Recognition of a Clostridium EAL domain-containing protein by a nanobody

A helical leucine, its nonpolar side chain next to a charged glutamate, marked the binding site on the target, an EAL domain-containing protein from Clostridium.

Target sequence: MGEVQLQQLLNKDNKVQLYTLDFPENILNLDRKNEFGISLMSLDEDVRNELEPNSPSYLERISCLKDVHDSGFKTFINLEINPKIKLESAALSKLLKIVSFVDKILIKKSSFDINDIIFNYYYDAIVDYCNKNYIKYSILD

Starting nanobody: QVQLQESGGGLVQPGGSLRLSCAASGSGNGRFLSGWYRQPPGKQREWVATIIGPEVAEYADSVKGRFAISRDNAKNTVYLQMNDLKPEDTAVYYCNAFRFSRHSWGQGTQVTVSS

The predicted pose of the binder on its target:
């Protein structure tokens, strides 16, 4: 995705989803009111290969977002809860710690067919972490 | 542009220890995602360890419990502490940093584990 495509996305809502690793430095000339984000389901690369084949690695997505953050842009995470992915408490805590530099976490339910008890368990854990660490959050439908 | 320089390699007997250092310099010294790789004689380069964010580290199964990756942000340096070294650990060790969607590599430092 080149500079022209990114600018078209920014013009819609000032939010840019970083999908590609092609991230030249000229993106840094953009107005700092634009916000950048990435999507994550876990940090497990086997999960990524199964559910998001041919996508960038989770750690590389996070690192690119950190570069954008350190350049003065506001950043966010779309954190997708998928009950098919077993994300143990320690693994969730590790993920949240790595991305704690972001301004906001948007919590998204990956499928509405999934048991609400399972979703609420993960949601409560994420919200608790965000509150303790002063990270903004909301539900993204 | 990040420039990386490895040091601390050498000849060591099995069971010994070495500490590798990877100093970063140049424009854009941030080291949020860094790693160590190695290339054994006659083999392809393979992943050894990764450090990301404050203190999160991951290791290849072959080195878990023996190697430790760490970072000193004040010195802009990433370390690889290698303990209980085995002949299979003989390789050229490369550090890597990932920034602005680009991997930067050092020139490598030779580690030889032999009696």
């Amino acid at each position: 995705m080149g500079e022209v495509q990114l600018q078209q996305l920014l013009n819609k809502d000032n939010k840019v989803q970083l999908y590609t690793l092609d991230f030249p430095e000229n993106i840094l000339n953009l107005d700092r009111k634009n916000e950048f984000g990435i999507s994550l389901m876990s940090l497990d690369e086997d999960v990524r290969n199964e559910l998001e084949p041919n996508s960038p690695s989770y750690l590389e997505r996070i690192s690119c977002l950190k570069d954008v953050h350190d350049s003065g842009f506001k950043t966010f995470i779309n954190l997708e809860i998928n009950p098919k992915i077993k994300l143990e408490s320690a693994a969730l805590s590790k993920l949240l710690k790595i991305v704690s530099f972001v301004d906001k976490i948007l919590i998204k339910k990956s499928s509405f067919d999934i048991n609400d008890i399972i979703f609420n368990y993960y949601y409560d854990a994420i919200v608790d972490y965000c509150n303790k660490n002063y990270i903004k959050y909301s539900i993204l439908d | 542009q990040v420039q990386l320089q490895e040091s601390g390699g050498g000849l060591v007997q099995p069971g010994g220890s070495l500490r590798l250092s990877c100093a970063a310099s140049g424009s854009g010294n941030g080291r949020f995602l860094s790693g160590w790789y190695r290339q054994p004689p006659g083999k392809q380069r393979e992943w050894v360890a990764t450090i990301i964010g404050p203190e999160v580290a991951e290791y290849a199964d072959s080195v878990k419990g023996r190697f430790a990756i760490s970072r000193d942000n004040a010195k802009n340096t990433v370390y690889l502490q290698m303990n209980d070294l085995k002949p299979e650990d003989t390789a050229v060790y490369y550090c890597n940093a990932f920034r602005f969607s680009r991997h930067s590599w050092g020139q490598g430092t030779q580690v030889t584990v032999s009696s």

The binder's CDR1 and CDR2 loops met this leucine, target Leu59, and nearby Ile98, while CDR3 reached target Glu60 and Asp67. All substitutions were in the binder, and numbering runs sequentially along each chain, not by an antibody scheme. Each trial modified the incumbent, the best design so far, and was compared with it. Structures and outcomes alike came from computation, not experiment.

Trial 1. Changing phenylalanine 32 to tyrosine, isoleucine 52 to leucine, phenylalanine 100 to arginine and serine 101 to tyrosine was expected to reduce affinity greatly. Binder Tyr101 spread over the target loop around Leu21, but position 32 lost target Ile62, Ile98 and Phe101, and position 100 lost target Leu28. The nonpolar losses probably outweighed the gain.

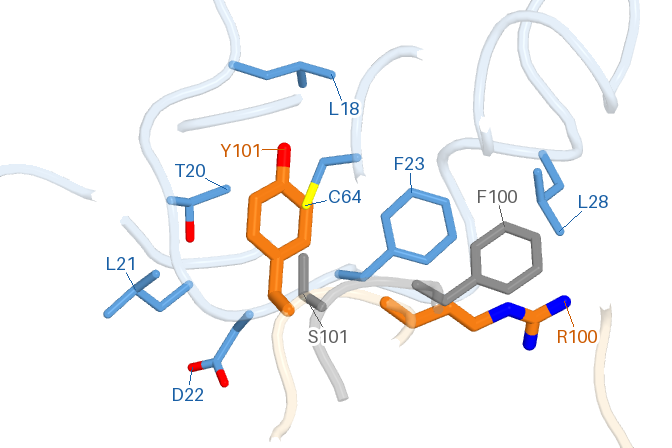
Serine 101 to tyrosine and phenylalanine 100 to arginine (old side chains gray, new orange), with target Leu21, Phe23 and Leu28 (blue). The close-ups each come from a single predicted structure, whose polar contacts are dashed; the text goes by what most predictions agree on, which may be fewer bonds.

Trial 2. Threonine 50 to arginine, valine 56 to threonine, phenylalanine 100 to methionine and serine 101 to tyrosine were together expected to reduce affinity sharply. No reliable binding pose emerged for these CDR2 and CDR3 changes, so contacts could not explain the result.

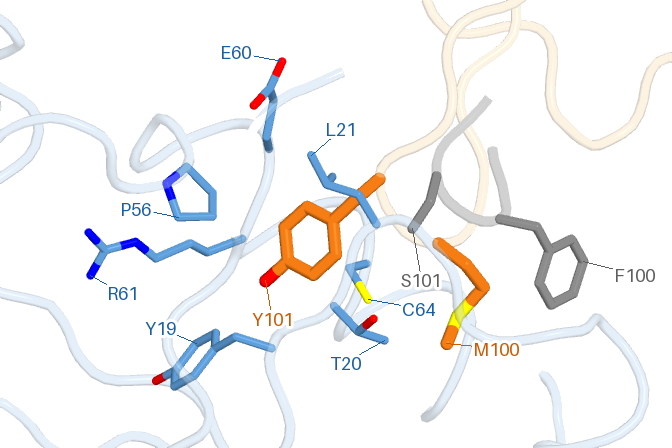
Serine 101 to tyrosine and phenylalanine 100 to methionine, with target Leu21 and Glu60.

Trial 3. With leucine 33 to isoleucine, isoleucine 52 to tyrosine, phenylalanine 100 to threonine and serine 101 to arginine, a large reduction in affinity was expected. Three nonpolar interface residues had changed at once, and the variant could not be placed with confidence.

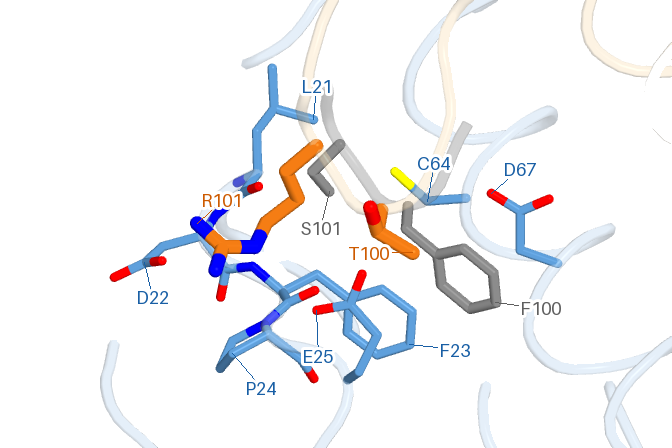
Serine 101 to arginine and phenylalanine 100 to threonine, overlaid on the earlier pose beside target Phe23 and Asp67.

Trial 4. Glutamate 58 to tyrosine and serine 101 to phenylalanine were expected to leave affinity about unchanged. Both rings traded polar bonds for packing, giving up a salt bridge to target Lys94 and a hydrogen bond to target Leu21, respectively. Binder Arg102 meanwhile paired with target Glu25. Gains and losses apparently cancelled, and the incumbent stayed.

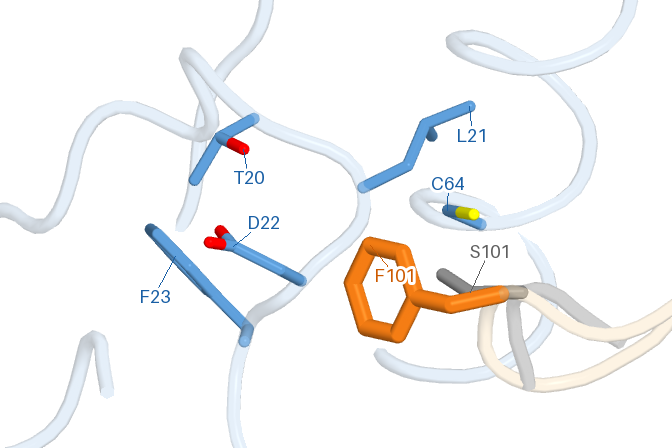
Serine 101 to phenylalanine, with target Leu21, Phe23 and Cys64.

Trial 5. Glutamate 55 to aspartate and serine 101 to glycine were expected to enhance affinity, and both were carried forward. The shorter acid in CDR2 formed a salt bridge with target Lys97. Glycine surrendered the hydrogen bond to target Leu21 but may have made room for binder Phe98, which now lay against that leucine. Neither substitution was tested alone.

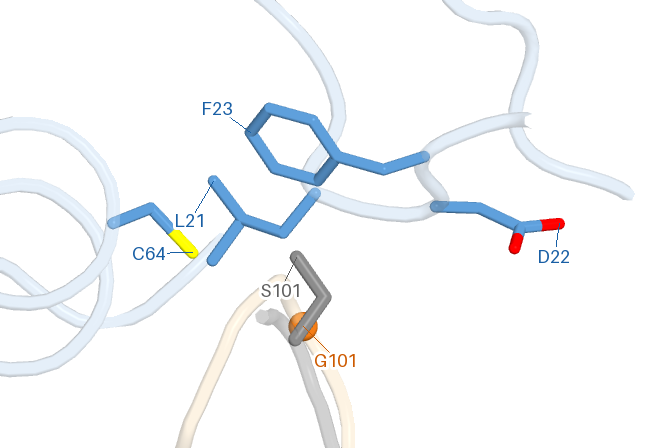
Serine 101 to glycine, with target Leu21, Phe23 and Cys64.

Trial 6. Changing leucine 33 to phenylalanine and aspartate 55 to tyrosine was expected to reduce affinity greatly. Binder Tyr55 could not keep the salt bridge to target Lys97. The ring at 33 met the same target residues as leucine, Leu59, Glu60 and Ser63, adding bulk without new partners.

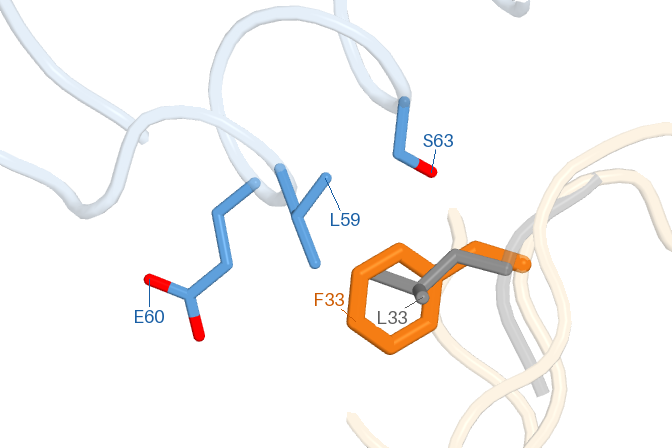
Leucine 33 to phenylalanine, with target Leu59, Glu60 and Ser63.

Trial 7. For leucine 33 to asparagine, phenylalanine 98 to tyrosine, phenylalanine 100 to leucine and arginine 102 to isoleucine, the expectation was much reduced affinity. The two CDR3 phenylalanines had covered target Leu21, Phe23, Leu28 and Cys64. Without a dependable pose, the effects of their replacements remained unclear.

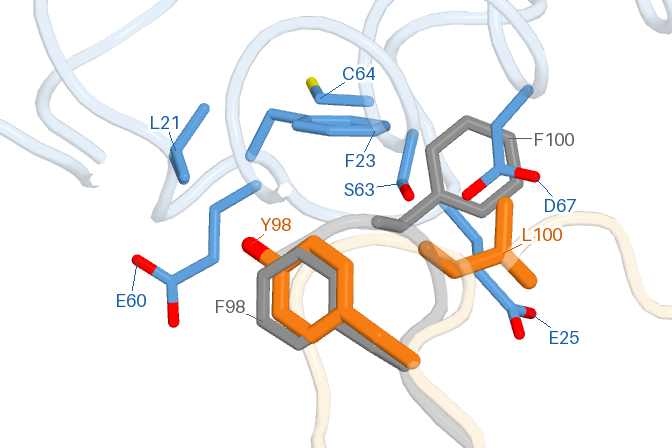
Phenylalanine 100 to leucine and phenylalanine 98 to tyrosine, with target Phe23 and Cys64.

Trial 8. Phenylalanine 32 to asparagine, paired with histidine 103 to lysine, was expected to reduce affinity. The small, polar Asn32 in CDR1 kept only target Lys66, abandoning Ile62, Ser63, Ile98 and Phe101, and two CDR3 contacts also disappeared. Binder Lys103 turned a hydrogen bond with target Glu60 into a salt bridge, apparently too little compensation.

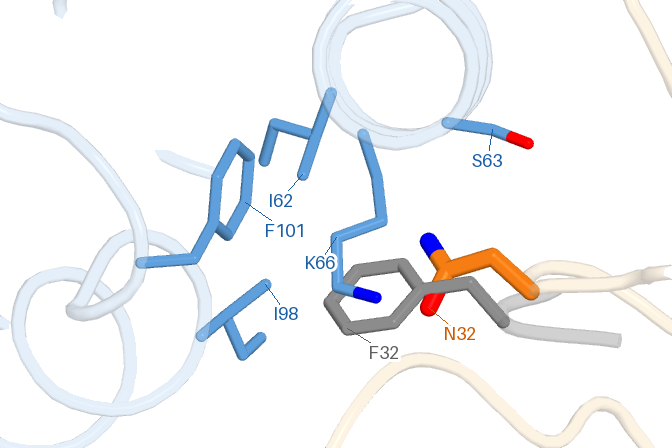
Phenylalanine 32 to asparagine, with target Ile62, Lys66 and Ile98.

Trial 9. Leucine 33 to methionine, valine 56 to phenylalanine, alanine 57 to threonine and glutamate 58 to valine were expected to enhance affinity, and all entered the incumbent. Binder Phe56 kept target Lys94 and Ile98 while reaching Leu43 and Leu59. This wider nonpolar coverage plausibly offset the salt bridge lost at 58, although no trial isolated it. Binder Met33 retained leucine's partners, and Thr57 made no lasting contact.

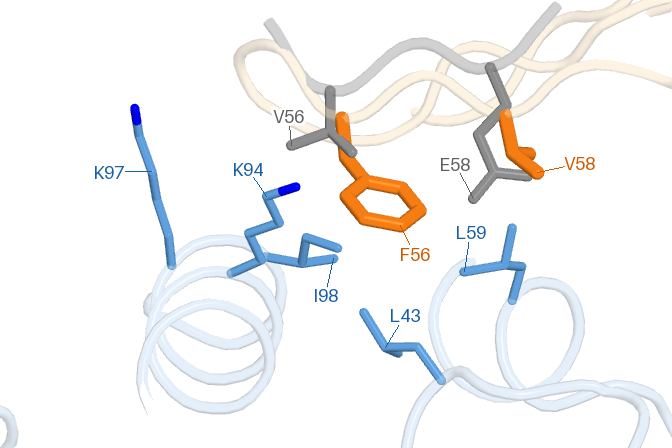
Valine 56 to phenylalanine and glutamate 58 to valine, with target Leu43, Leu59 and Lys94.

Trial 10. With arginine 99 to leucine and phenylalanine 100 to asparagine, reduced affinity was expected. Binder Leu99 lost the salt bridge to target Asp67. Asn100 kept its backbone hydrogen bond to that aspartate and still met target Phe23, but offered far less nonpolar surface. Either change could have been responsible.

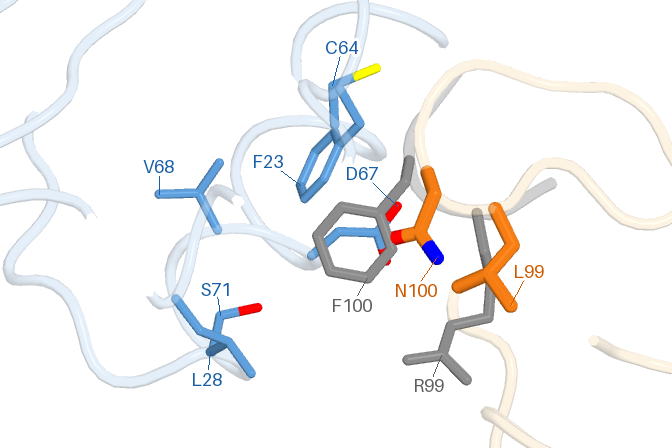
Phenylalanine 100 to asparagine and arginine 99 to leucine, with target Phe23 and Asp67.

Trial 11. Aspartate 55 to arginine and phenylalanine 100 to lysine were expected to reduce affinity severely. No trustworthy pose was found. The old contacts suggested two possible costs: like charges meeting at target Lys97, and a charge replacing the ring beside target Phe23.

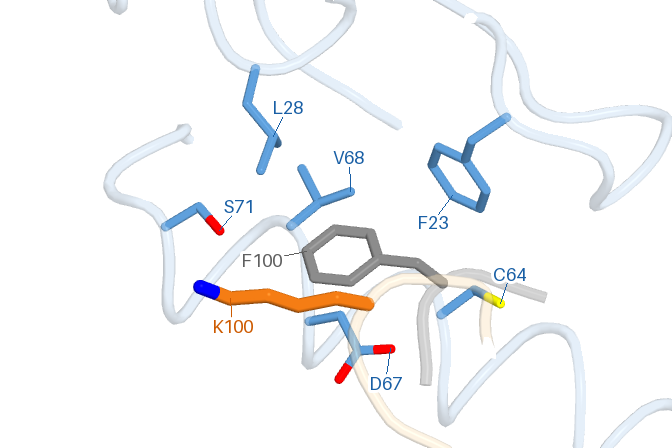
Phenylalanine 100 to lysine, overlaid on the earlier pose beside target Phe23 and Asp67.

Trial 12. Combining phenylalanine 32 to arginine, aspartate 55 to glutamate, phenylalanine 56 to tryptophan and glycine 101 to aspartate was expected to reduce affinity greatly. Arginine may have been poorly suited to the nonpolar patch around target Ile62, but the modelled complex was too uncertain to establish a cause.

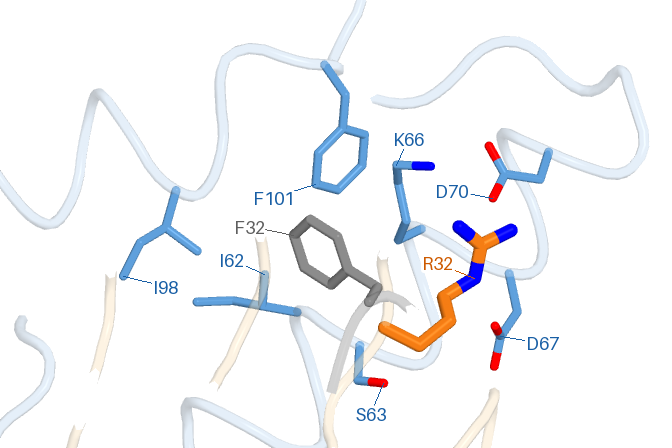
Phenylalanine 32 to arginine, overlaid on the earlier pose beside target Ile62 and Lys66.

Trial 13. Isoleucine 52 to leucine, aspartate 55 to leucine, phenylalanine 98 to threonine and glycine 101 to alanine were jointly expected to reduce affinity. Binder Thr98 lost the ring's packing against target Leu21, Glu60, Ser63 and Cys64, and the salt bridge to target Lys97 vanished. Smaller gains, including binder Leu52 reaching target Ser63, seemingly fell short.

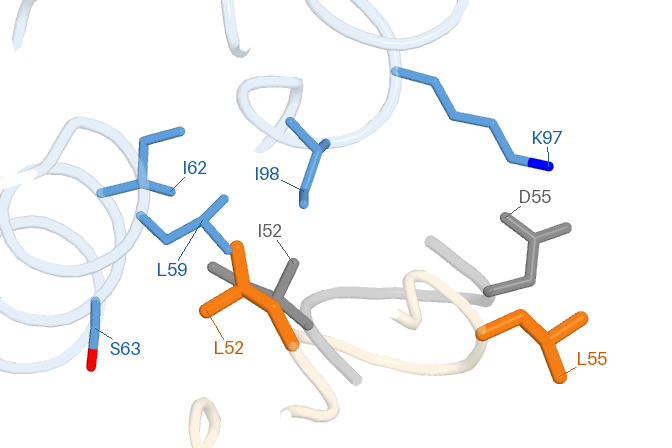
Isoleucine 52 to leucine and aspartate 55 to leucine, with target Leu59 and Lys97.

Trial 14. From glycine 30 to proline, valine 58 to lysine, arginine 99 to leucine and phenylalanine 100 to asparagine, a reduction in affinity was expected. Binder Pro30 found no steady partner, and Lys58 only grazed target Leu43, Glu45 and Leu59. The salt bridge to target Asp67 was again lost, and binder Asn100 retained just its backbone hydrogen bond.

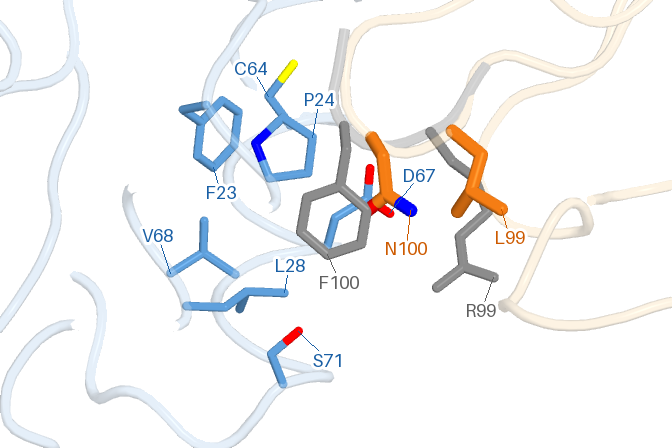
Phenylalanine 100 to asparagine and arginine 99 to leucine, with target Phe23, Leu28 and Asp67.

Trial 15. Changing phenylalanine 56 to tyrosine, phenylalanine 98 to proline, arginine 99 to leucine and phenylalanine 100 to tyrosine was expected to reduce affinity. The binder adopted a different pose, with position 56 keeping only target Ile98. Proline, which restricts the backbone and lacks an amide hydrogen, may have contributed to CDR3 losing its hydrogen bonds to target Ser63 and Asp67.

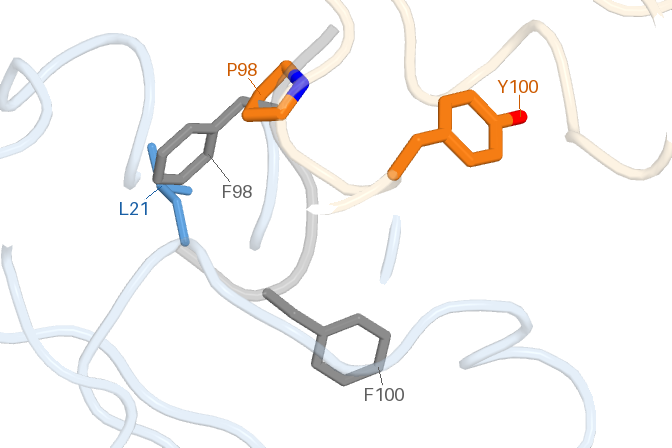
Phenylalanine 100 to tyrosine and phenylalanine 98 to proline near target Leu21, with the old binder overlaid on the variant's pose.

Trial 16. Methionine 33 to leucine and phenylalanine 56 to leucine were expected to reduce affinity. Position 33 kept its partners, whereas binder Leu56 held only target Ile98, losing Leu43, Leu59 and Lys94. The shorter reach at 56 was therefore the likelier cause.

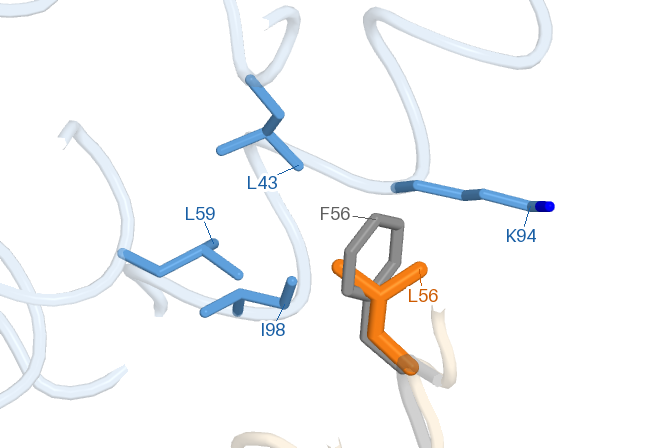
Phenylalanine 56 to leucine, with target Leu43, Leu59, Lys94 and Ile98.

Trial 17. With arginine 31 to valine, serine 34 to methionine, isoleucine 52 to leucine and arginine 99 to leucine, enhanced affinity was expected, and all four were kept. Binder Val58 settled against target Leu59, and binder Leu99 lay against target Asp67 without a salt bridge. Yet positions 31 and 34 made no stable contact, and positions 32, 52 and 54 lost some packing. The contacts did not explain the gain.

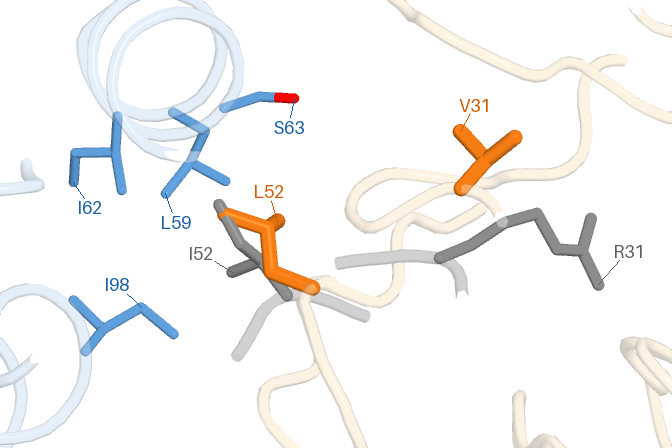
Isoleucine 52 to leucine and arginine 31 to valine, with target Leu59 and Ile98.

Trial 18. Phenylalanine 32 to leucine, phenylalanine 56 to asparagine, phenylalanine 98 to leucine and histidine 103 to asparagine were expected to reduce affinity sharply. Each CDR lost an interface ring, which probably removed too much packing surface, though no credible pose was available to show it.

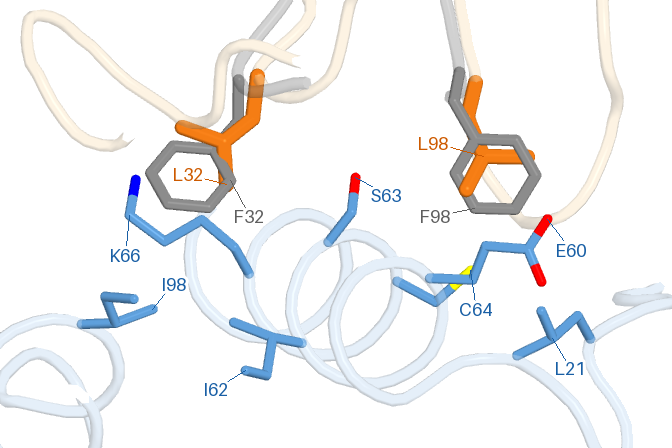
Phenylalanine 98 to leucine and phenylalanine 32 to leucine, with target Ser63 and Ile98.

The best design came from trial 17 and carried the substitutions of trials 5 and 9 as well. Together they were expected to enhance affinity greatly over the start.

Final nanobody: QVQLQESGGGLVQPGGSLRLSCAASGSGNGVFMMGWYRQPPGKQREWVATILGPDFTVYADSVKGRFAISRDNAKNTVYLQMNDLKPEDTAVYYCNAFLFGRHSWGQGTQVTVSS

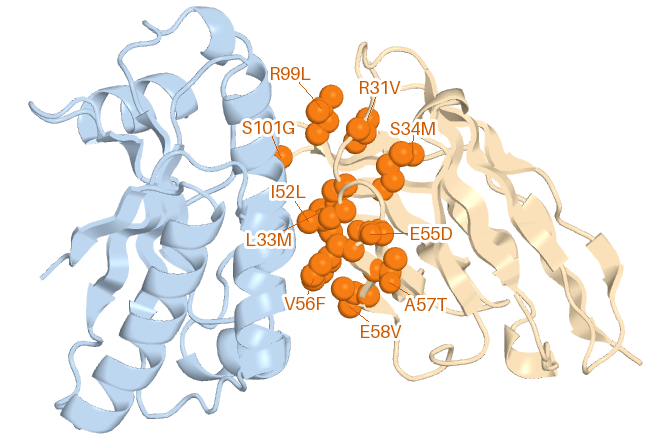
The final complex, with the target pale blue, the binder pale orange and side chains differing from the start as orange spheres.

For this target, the predictions favored a largely nonpolar binder face built on four phenylalanines. Binder Phe32 covered target Ser63, Lys66 and Ile98, and binder Phe56 spanned target Leu43, Leu59, Lys94 and Ile98. In CDR3, Phe98 joined target Leu21 to the helix around Cys64, while Phe100 lay among target Phe23, Ile27, Leu28 and Val68. The binder's Met33, Leu52 and Val58 surrounded target Leu59, and hydrogen bonds ran from binder His103 to target Glu60 and from the Phe100 backbone to target Asp67.

The predictions also favored binder Asp55 and Gly101 as a pair, although the aspartate's salt bridge was not among the final contacts. The salt bridges from positions 58 and 99 could be given up alongside other changes. The substitutions to avoid were those replacing any of the four phenylalanines or Asp55: every such variant had lower predicted affinity, though each carried other substitutions too.